The target was homoserine kinase from Rhodococcus erythropolis, with the sequence: MTITLPIGLSVTARVPASSANLGPGFDTLGLALGLYDEIVVTTTDSGLQIRVEGEGAADVPWGPSHLVVRAIERGLEAAGVWASGLDVLCRNAIPHSRGLGSSASAAVGGLAAANGLARALDAEIGLTEEQLVQLSSEFEGHPDNASASVLGGAVVSWSCPPAVEGDEPIYSAAKLDVHPDIRAVALVPEERSSTAHTRGLLPELVPHQDASFNASRSALAVVALTARPDLLMAATEDRLHQAQRAPALPLTTRWIGILREAGIAATVSGAGPTVLALSTEPFPVELAEAARADGLRVLELDIADGVEVSTTTV

The starting design was a 63-residue minibinder with the sequence: SLTMEYIFNAKGMDDDEIEEIVAEAEEFAEELAEEDEDDDEEREYDVKYRKDGDKLHVFITPV

This is the structural model for those sequences.
Amino acid sequence: MTITLPIGLSVTARVPASSANLGPGFDTLGLALGLYDEIVVTTTDSGLQIRVEGEGAADVPWGPSHLVVRAIERGLEAAGVWASGLDVLCRNAIPHSRGLGSSASAAVGGLAAANGLARALDAEIGLTEEQLVQLSSEFEGHPDNASASVLGGAVVSWSCPPAVEGDEPIYSAAKLDVHPDIRAVALVPEERSSTAHTRGLLPELVPHQDASFNASRSALAVVALTARPDLLMAATEDRLHQAQRAPALPLTTRWIGILREAGIAATVSGAGPTVLALSTEPFPVELAEAARADGLRVLELDIADGVEVSTTTV
Amino acid sequence: SLTMEYIFNAKGMDDDEIEEIVAEAEEFAEELAEEDEDDDEEREYDVKYRKDGDKLHVFITPV
């Protein structure tokens, strides 16, 4: 039985950006970053309106804005509630198509906002964390970015075949407590990257030795992120995607080279083109200035907690 | 019936930049219409825009 939400409920979901892969952890590792989108959802008497406020003209959030609405609707359905109307305001700070998990943040934010509305009606209803991971991962087709935005910190995510052939995979994630000395810096280029295009550059098959290499480095990445940040340089090496994508990402590739030569564990953020740098020391001022001179934004980002929802009860 | 409003900082934008944004909005509106057809909905979307001071407002509304 579906429960009708009262008019005038309002929640704000604050959802972190994310970086996937972290080098070798292709399609499994994710890291929540302290750059946030906000989604304000208010129940109304009729209709469905979405308003989007964002960074300048070059960073237009067309796809993510529609995804927010679909995620809200899916979340309300899953929570067993219904709204006669919705007014949605998206305040976007996460650059899209830059490998910072903008679409995952839209999916997670929409689902979390729907959950917040359900819980504002009745604290005993709504969605579990496992349901948020599952549903947001279904929107994305991958669990890594979405799980990081739900859970915060770093995550190891994975999928299992569905019980019924043709259904969505079962998506799961385990949160890692990131070592407190680890710092993140994102170097964000102006140009966009298409996940579909850059994934198309990956070979269908890889040498067994490269698969074995990435398995060892992915395991090492868990150790480095939680207990041994001195191992981050080795733990962020990759043979499955970064070299294969490099022809499509020349500026990204150059800056990863510069940073790694300086001893900084730099990787392609997701499918790029953003460079993610992890270290235990402050980012060198000279490198930051050089990156800005090369047209990159330099963002110093906290390792973020997961999505948070604030509510205004009737 | 989804109504969308996008708000851009338009300070210093020329007409070519505005036209590019509107063209992207029109492409996105066509994508929305295609999704509606896949869900057995017959819906088209109008794209309109208004520059108001330093802000560009782009509206995508169902017709």

The site on the target comprised a strand from L48 to G54, the loop that follows it, and a helix bearing W62, S65, H66 and V69. In the starting design, the binder's first strand paired with the target strand through backbone hydrogen bonds from T3, E5 and I7, while L2, M4, Y6 and F8 packed against the neighbouring surface. Target W62 lay among binder residues Y6, F8, I21, E24, A25, F28 and I60. All structures and effects described here came from computation, and none was measured by experiment. Each mutant was built on the best design so far, termed the incumbent, and compared with it.

The first mutant, M13I+A25T, was a poorer predicted binder than the starting design. M13 had rested on target A57 and A25 on target W62, but the mutant could not be placed on the target with confidence. A branched threonine may have crowded the tryptophan where alanine fitted, although the effect could not be separated from that of M13I.

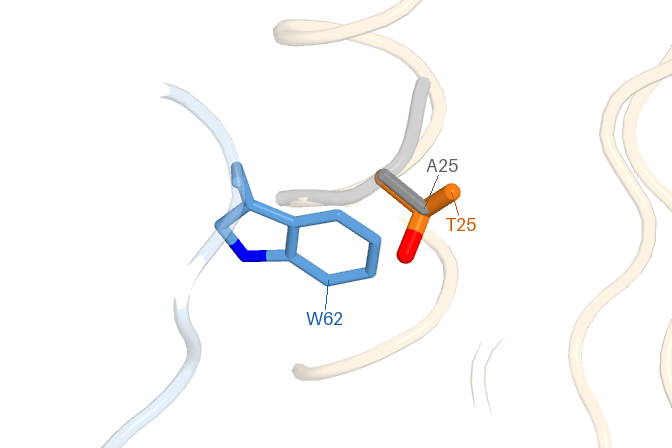
A25T beside target W62, with the mutant laid onto the earlier pose; in the close-ups the old side chain is gray, the new one orange and target residues blue. Dashes in these pictures mark polar contacts in a single prediction; the text counts only contacts that most of the models share.

T3W+F28H also gave a poorer predicted binder. T3 had paired through its backbone with target L48 and I50, and F28, on the binder's helix, had lain against target W62 and H66. The mutant put a bulky ring on the pairing strand and a smaller, more polar one on the helix. With no reliable pose to inspect, neither could be singled out.

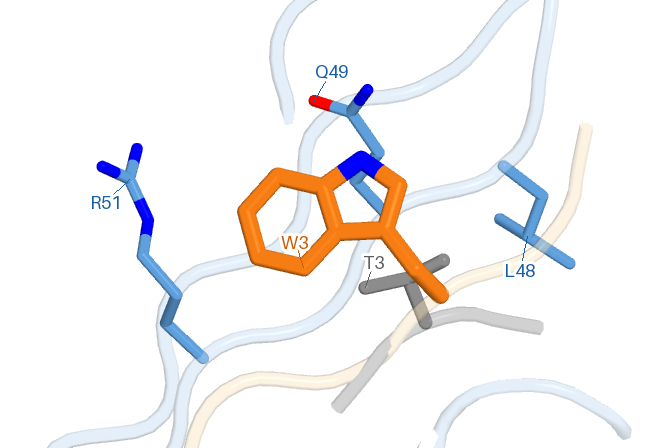
T3W with target L48, Q49 and R51.

With A25S+F28H, the result was again a poorer predicted binder. Both original side chains had made nonpolar contact with target W62, and the mutant's position was uncertain. Making two of the tryptophan's neighbours more polar at once may have weakened the packing around it.

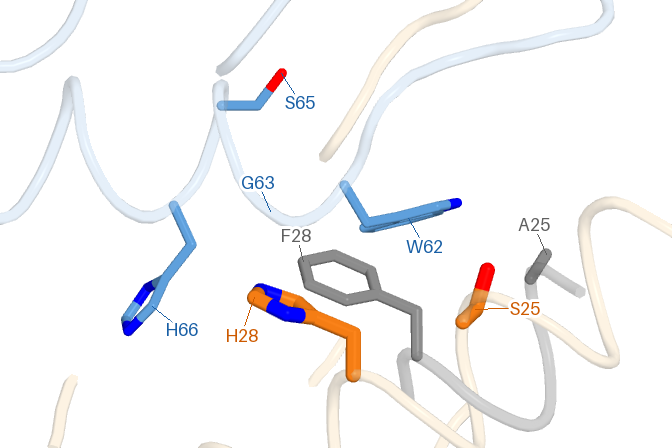
F28H and A25S with target W62, G63, S65 and H66.

M13L was neither a better nor a poorer predicted binder to any clear degree. Leucine touched target A57 from the binder's loop just as methionine had, suggesting that either hydrophobic side chain could serve. The pose shifted, with binder E5 gaining a backbone bond to target L48 and T3 losing its bond to target I50, and the starting design remained the incumbent.

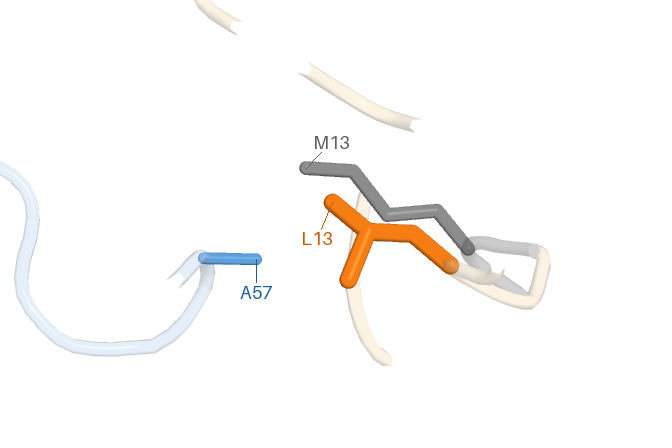
M13L beside target A57, with the old binder laid onto the new pose.

I21L left predicted binding about the same. On the binder's helix, isoleucine had reached both target A57 and W62, whereas leucine kept only the tryptophan. The strand pairing shifted much as it had with M13L. The lost alanine contact seemed to cost little, but the substitution offered no advantage and was not retained.

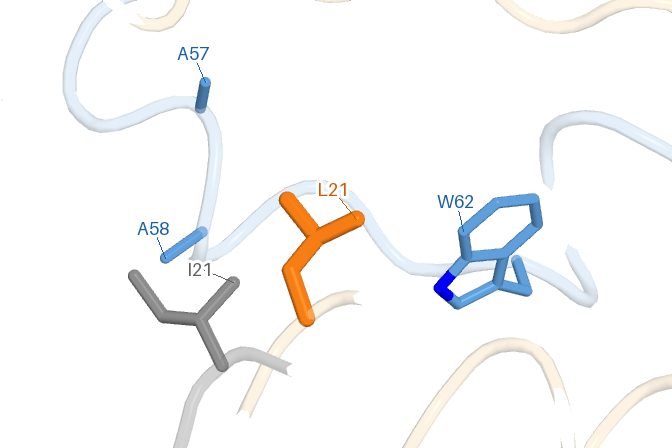
I21L with target A57, A58 and W62.

A poorer predicted binder came from E24Y. The glutamate had both packed against target W62 and hydrogen-bonded to it, and with tyrosine in its place no dependable pose emerged. A carboxylate is a good acceptor for the indole NH of tryptophan, and a large, rigid phenol probably could not reproduce that arrangement. Because the substitution was made alone, the loss could be assigned to this position.

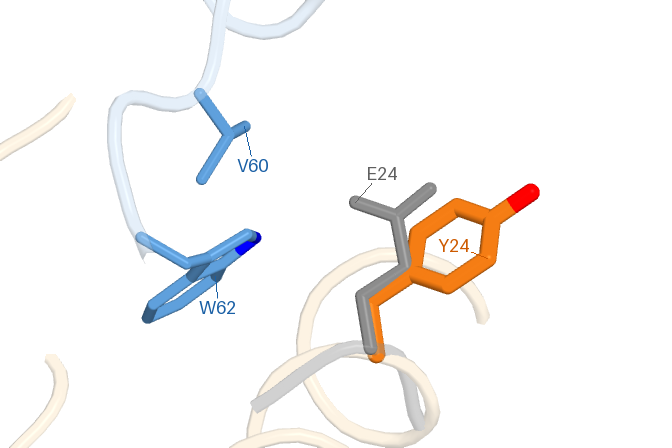
E24Y with target V60 and W62, the mutant laid onto the earlier pose.

T3R produced a better predicted binder and became the incumbent. Arginine kept the backbone bonds that threonine had made to target L48 and I50, so the contacts at this position did not explain the gain. Elsewhere, binder M4 came to touch target H66 and F28 reached target G63, while binder E35 lost its hydrogen bond to target H66. A slightly different seating against the target helix may have contributed.

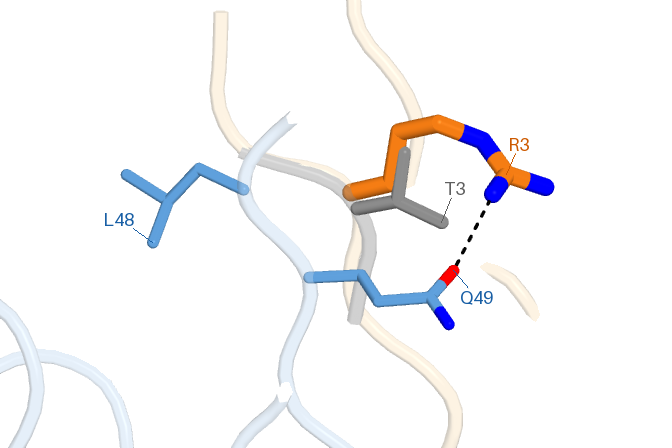
T3R with target L48 and Q49.

I7V+F28Y was a better predicted binder than the T3R design, and both substitutions were carried forward. Valine preserved the backbone pairing with target V52 and the contact with E53, and additionally touched target R51. Tyrosine stayed against target W62 and G63 and gave up the contact with H66, but gained a hydrogen bond to the backbone of W62, which a phenylalanine side chain cannot form. That bond was a plausible source of the gain, though neither substitution was tested alone.

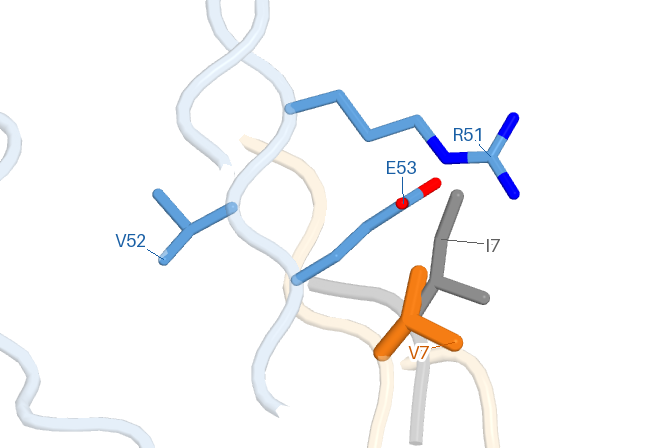
I7V with target R51, V52 and E53.

E24V+I60W, by contrast, was a far poorer predicted binder. Both binder positions had bordered target W62, and the mutant found no convincing placement. Valine removed the glutamate's capacity to hydrogen-bond, in keeping with the E24Y result, while a tryptophan on the binder's third strand may have intruded on the space needed by the target's own.

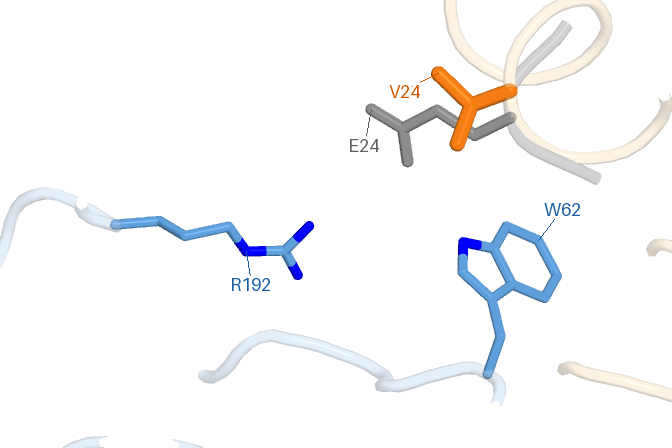
E24V with target W62 and R192, the mutant laid onto the earlier pose.

Y6F+E17D+E19Q proved a comparable predicted binder to the incumbent and was set aside. Removing the hydroxyl at position 6 eliminated hydrogen bonds to target S65 and the backbone of W62, but the ring still packed against target V52, W62 and S65 and now met P61. Binder positions 17 and 19 had no lasting contact with the target before or after. The ring therefore appeared to matter more than its hydroxyl.

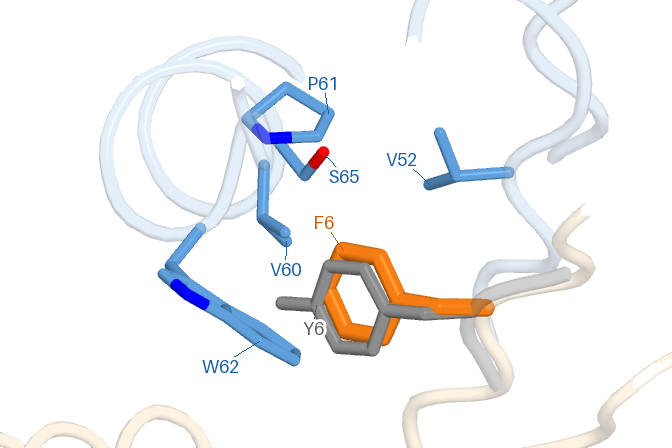
Y6F with target V52, V60, P61, W62 and S65.

I21L+Y28H yielded a much poorer predicted binder. I21 and Y28 had both packed on target W62, with the tyrosine also bonding to its backbone, and the mutant's pose could not be established. Since I21L alone had been neutral in the starting design, the histidine or the combination was the likelier cause, perhaps because reshaping two sides of the tryptophan's pocket loosened the fit.

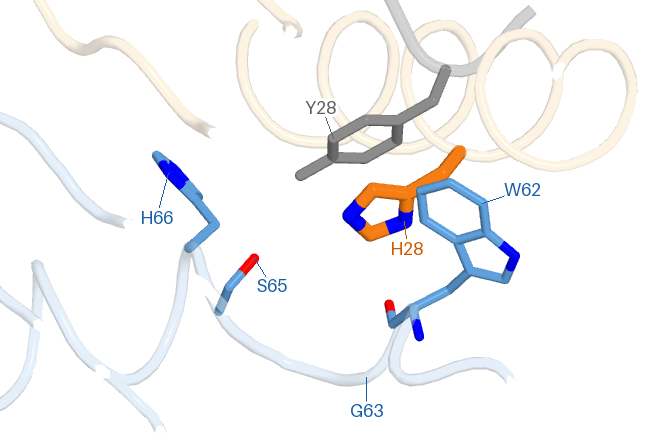
Y28H with target W62, G63, S65 and H66.

Y6F+Y28H+V58I was a better predicted binder, and it replaced the incumbent. Here histidine kept both the packing on target W62 and the hydrogen bond to its backbone, losing the contact with G63. F6 shed the tyrosine's hydrogen bonds but added target V60 to its neighbours, and I58, on the binder's third strand, met target W62 as valine had. Binder F8 also gained contact with target V52 and G54.

Histidine at position 28 had appeared in three unsuccessful mutants, so its value evidently depended on its surroundings. The extra carbon of I58, together with F6, may have filled out the pocket in a way that suited the smaller ring, but no single substitution could be credited.

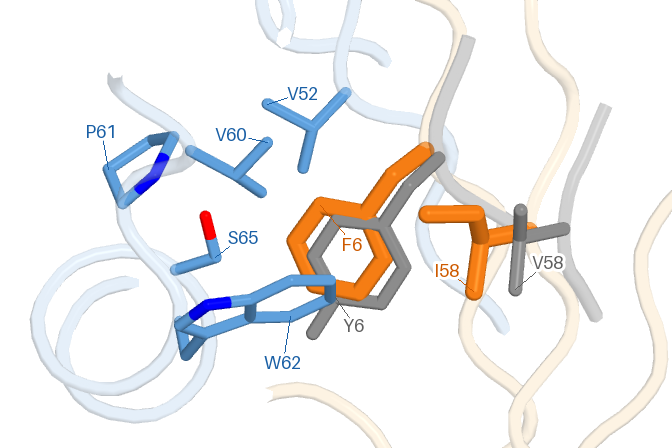
Y6F and V58I with target V52, V60, P61, W62 and S65.

At the binder's N terminus, S1V+L2G made for a far poorer predicted binder. L2 had covered target L48 and V69, whereas glycine only grazed L48. Valine at position 1 reached target H66, but binder M4 lost that same residue, and contacts from R3 to target Q49 and from F8 to target V52 disappeared. The leucine probably anchored this end of the strand, a role that the flexible glycine, with no side chain, could not fill.

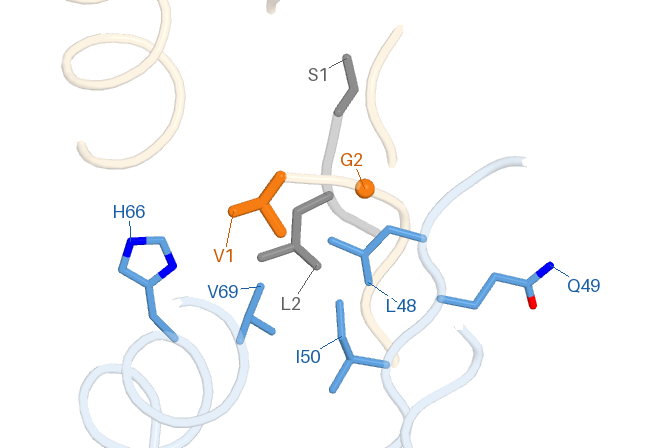
L2G and S1V with target L48, Q49, I50, H66 and V69.

D38E+D54N gave a poorer predicted binder. Neither of these binder loop positions made persistent contact with the target in either form. Binder L2 gained target H66, while F8 lost its packing against target V52, G54 and P61. The effect was presumably indirect, and the contacts did not show how it arose.

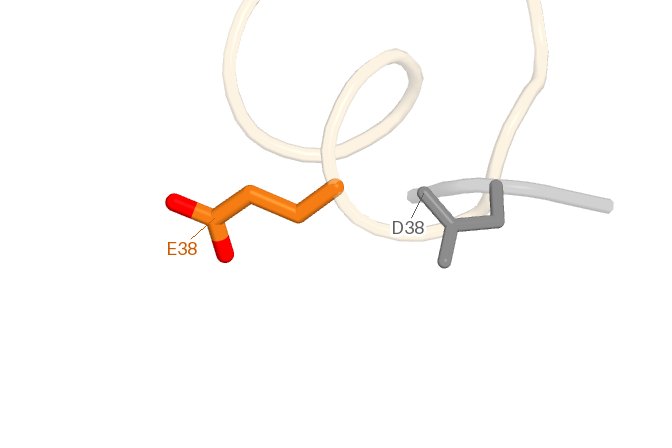
D38E, with the old binder laid onto the new pose and no target residue near enough to be drawn.

R3F+E5W+E24Y was a considerably poorer predicted binder than the incumbent. R3 and E5 had supplied backbone pairing to the target strand, with E5 also forming a salt bridge to target R51. E24 by then had a salt bridge to target R192 in addition to its bond with W62. No trustworthy pose remained once all three were aromatic. E24Y had already been harmful alone, so the cost of the two strand substitutions remained unknown.

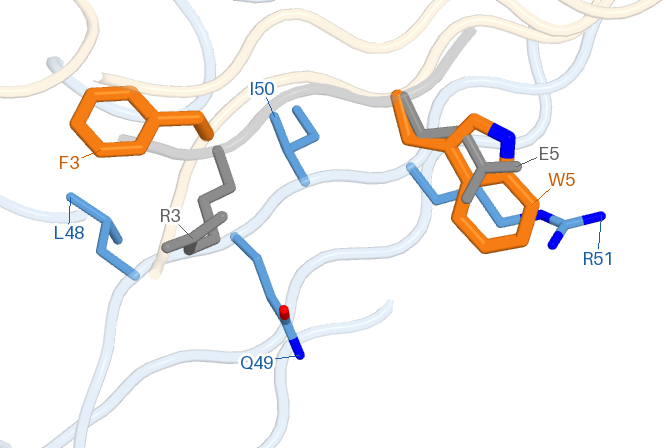
E5W and R3F with target L48, Q49, I50 and R51, the mutant laid onto the earlier pose.

E5L+E35S emerged as a better predicted binder and was adopted. Leucine gave up the salt bridge with target R51 but still packed against that residue and kept the backbone bonds to target I50 and V52. E35 had regained its hydrogen bond to target H66 in the incumbent, and serine only brushed the histidine. The gain thus came despite the loss of polar contacts. Exposed interactions of this kind often contribute little because water competes for them, and leucine may have sat well along the aliphatic part of the arginine, though the two substitutions were not separated.

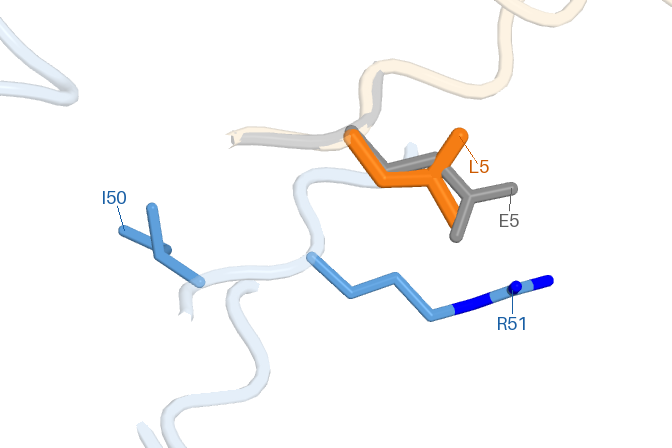
E5L with target I50 and R51.

This mutant was the best design overall and a far better predicted binder than the starting design, with a confidently modelled interface. It carried T3R+E5L+Y6F+I7V+F28H+E35S+V58I, and its sequence was: SLRMLFVFNAKGMDDDEIEEIVAEAEEHAEELAESDEDDDEEREYDVKYRKDGDKLHIFITPV

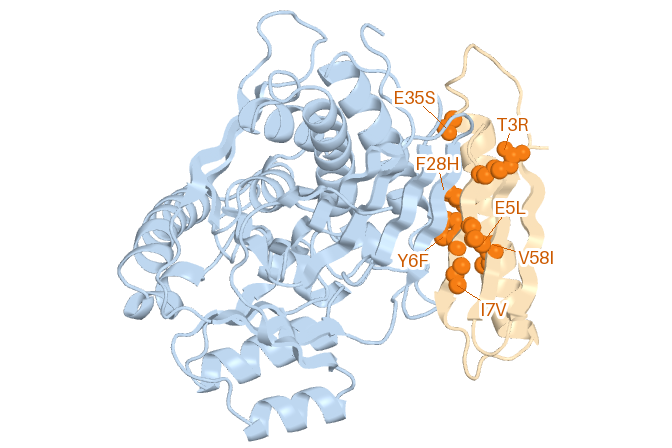
The final complex, with the target in pale blue, the binder in pale orange and the side chains that differ from the start as orange spheres.

Taken together, the predictions favored a binder that paired along the target's strand and enclosed target W62. Backbone bonds from binder positions 3, 5, 7 and 9 ran from target L48 into the loop at A57, and the preferred side chains were arginine at 3, leucine at 5 and valine at 7. The intervening positions called for hydrophobic residues: L2 against target L48 and V69, M4 against I50 and the target helix, and the rings of F6 and F8 against target V52 and V60. Around the tryptophan, the favored arrangement combined nonpolar packing from F6, I21, I58 and I60, a small alanine at 25, a hydrogen-bonding glutamate at 24, and a ring at 28 able to bond to the target backbone. Tyrosine served at 28, whereas histidine succeeded only alongside F6 and I58.

The predictions argued most clearly against replacing E24. Mutants that stripped the side chain from position 2, placed hydroxyl-bearing residues at 25, or added large aromatics at 3, 5 or 60 also fared poorly, although each carried other substitutions. The hydroxyl of Y6 and the polar contacts of E5 and E35 appeared dispensable.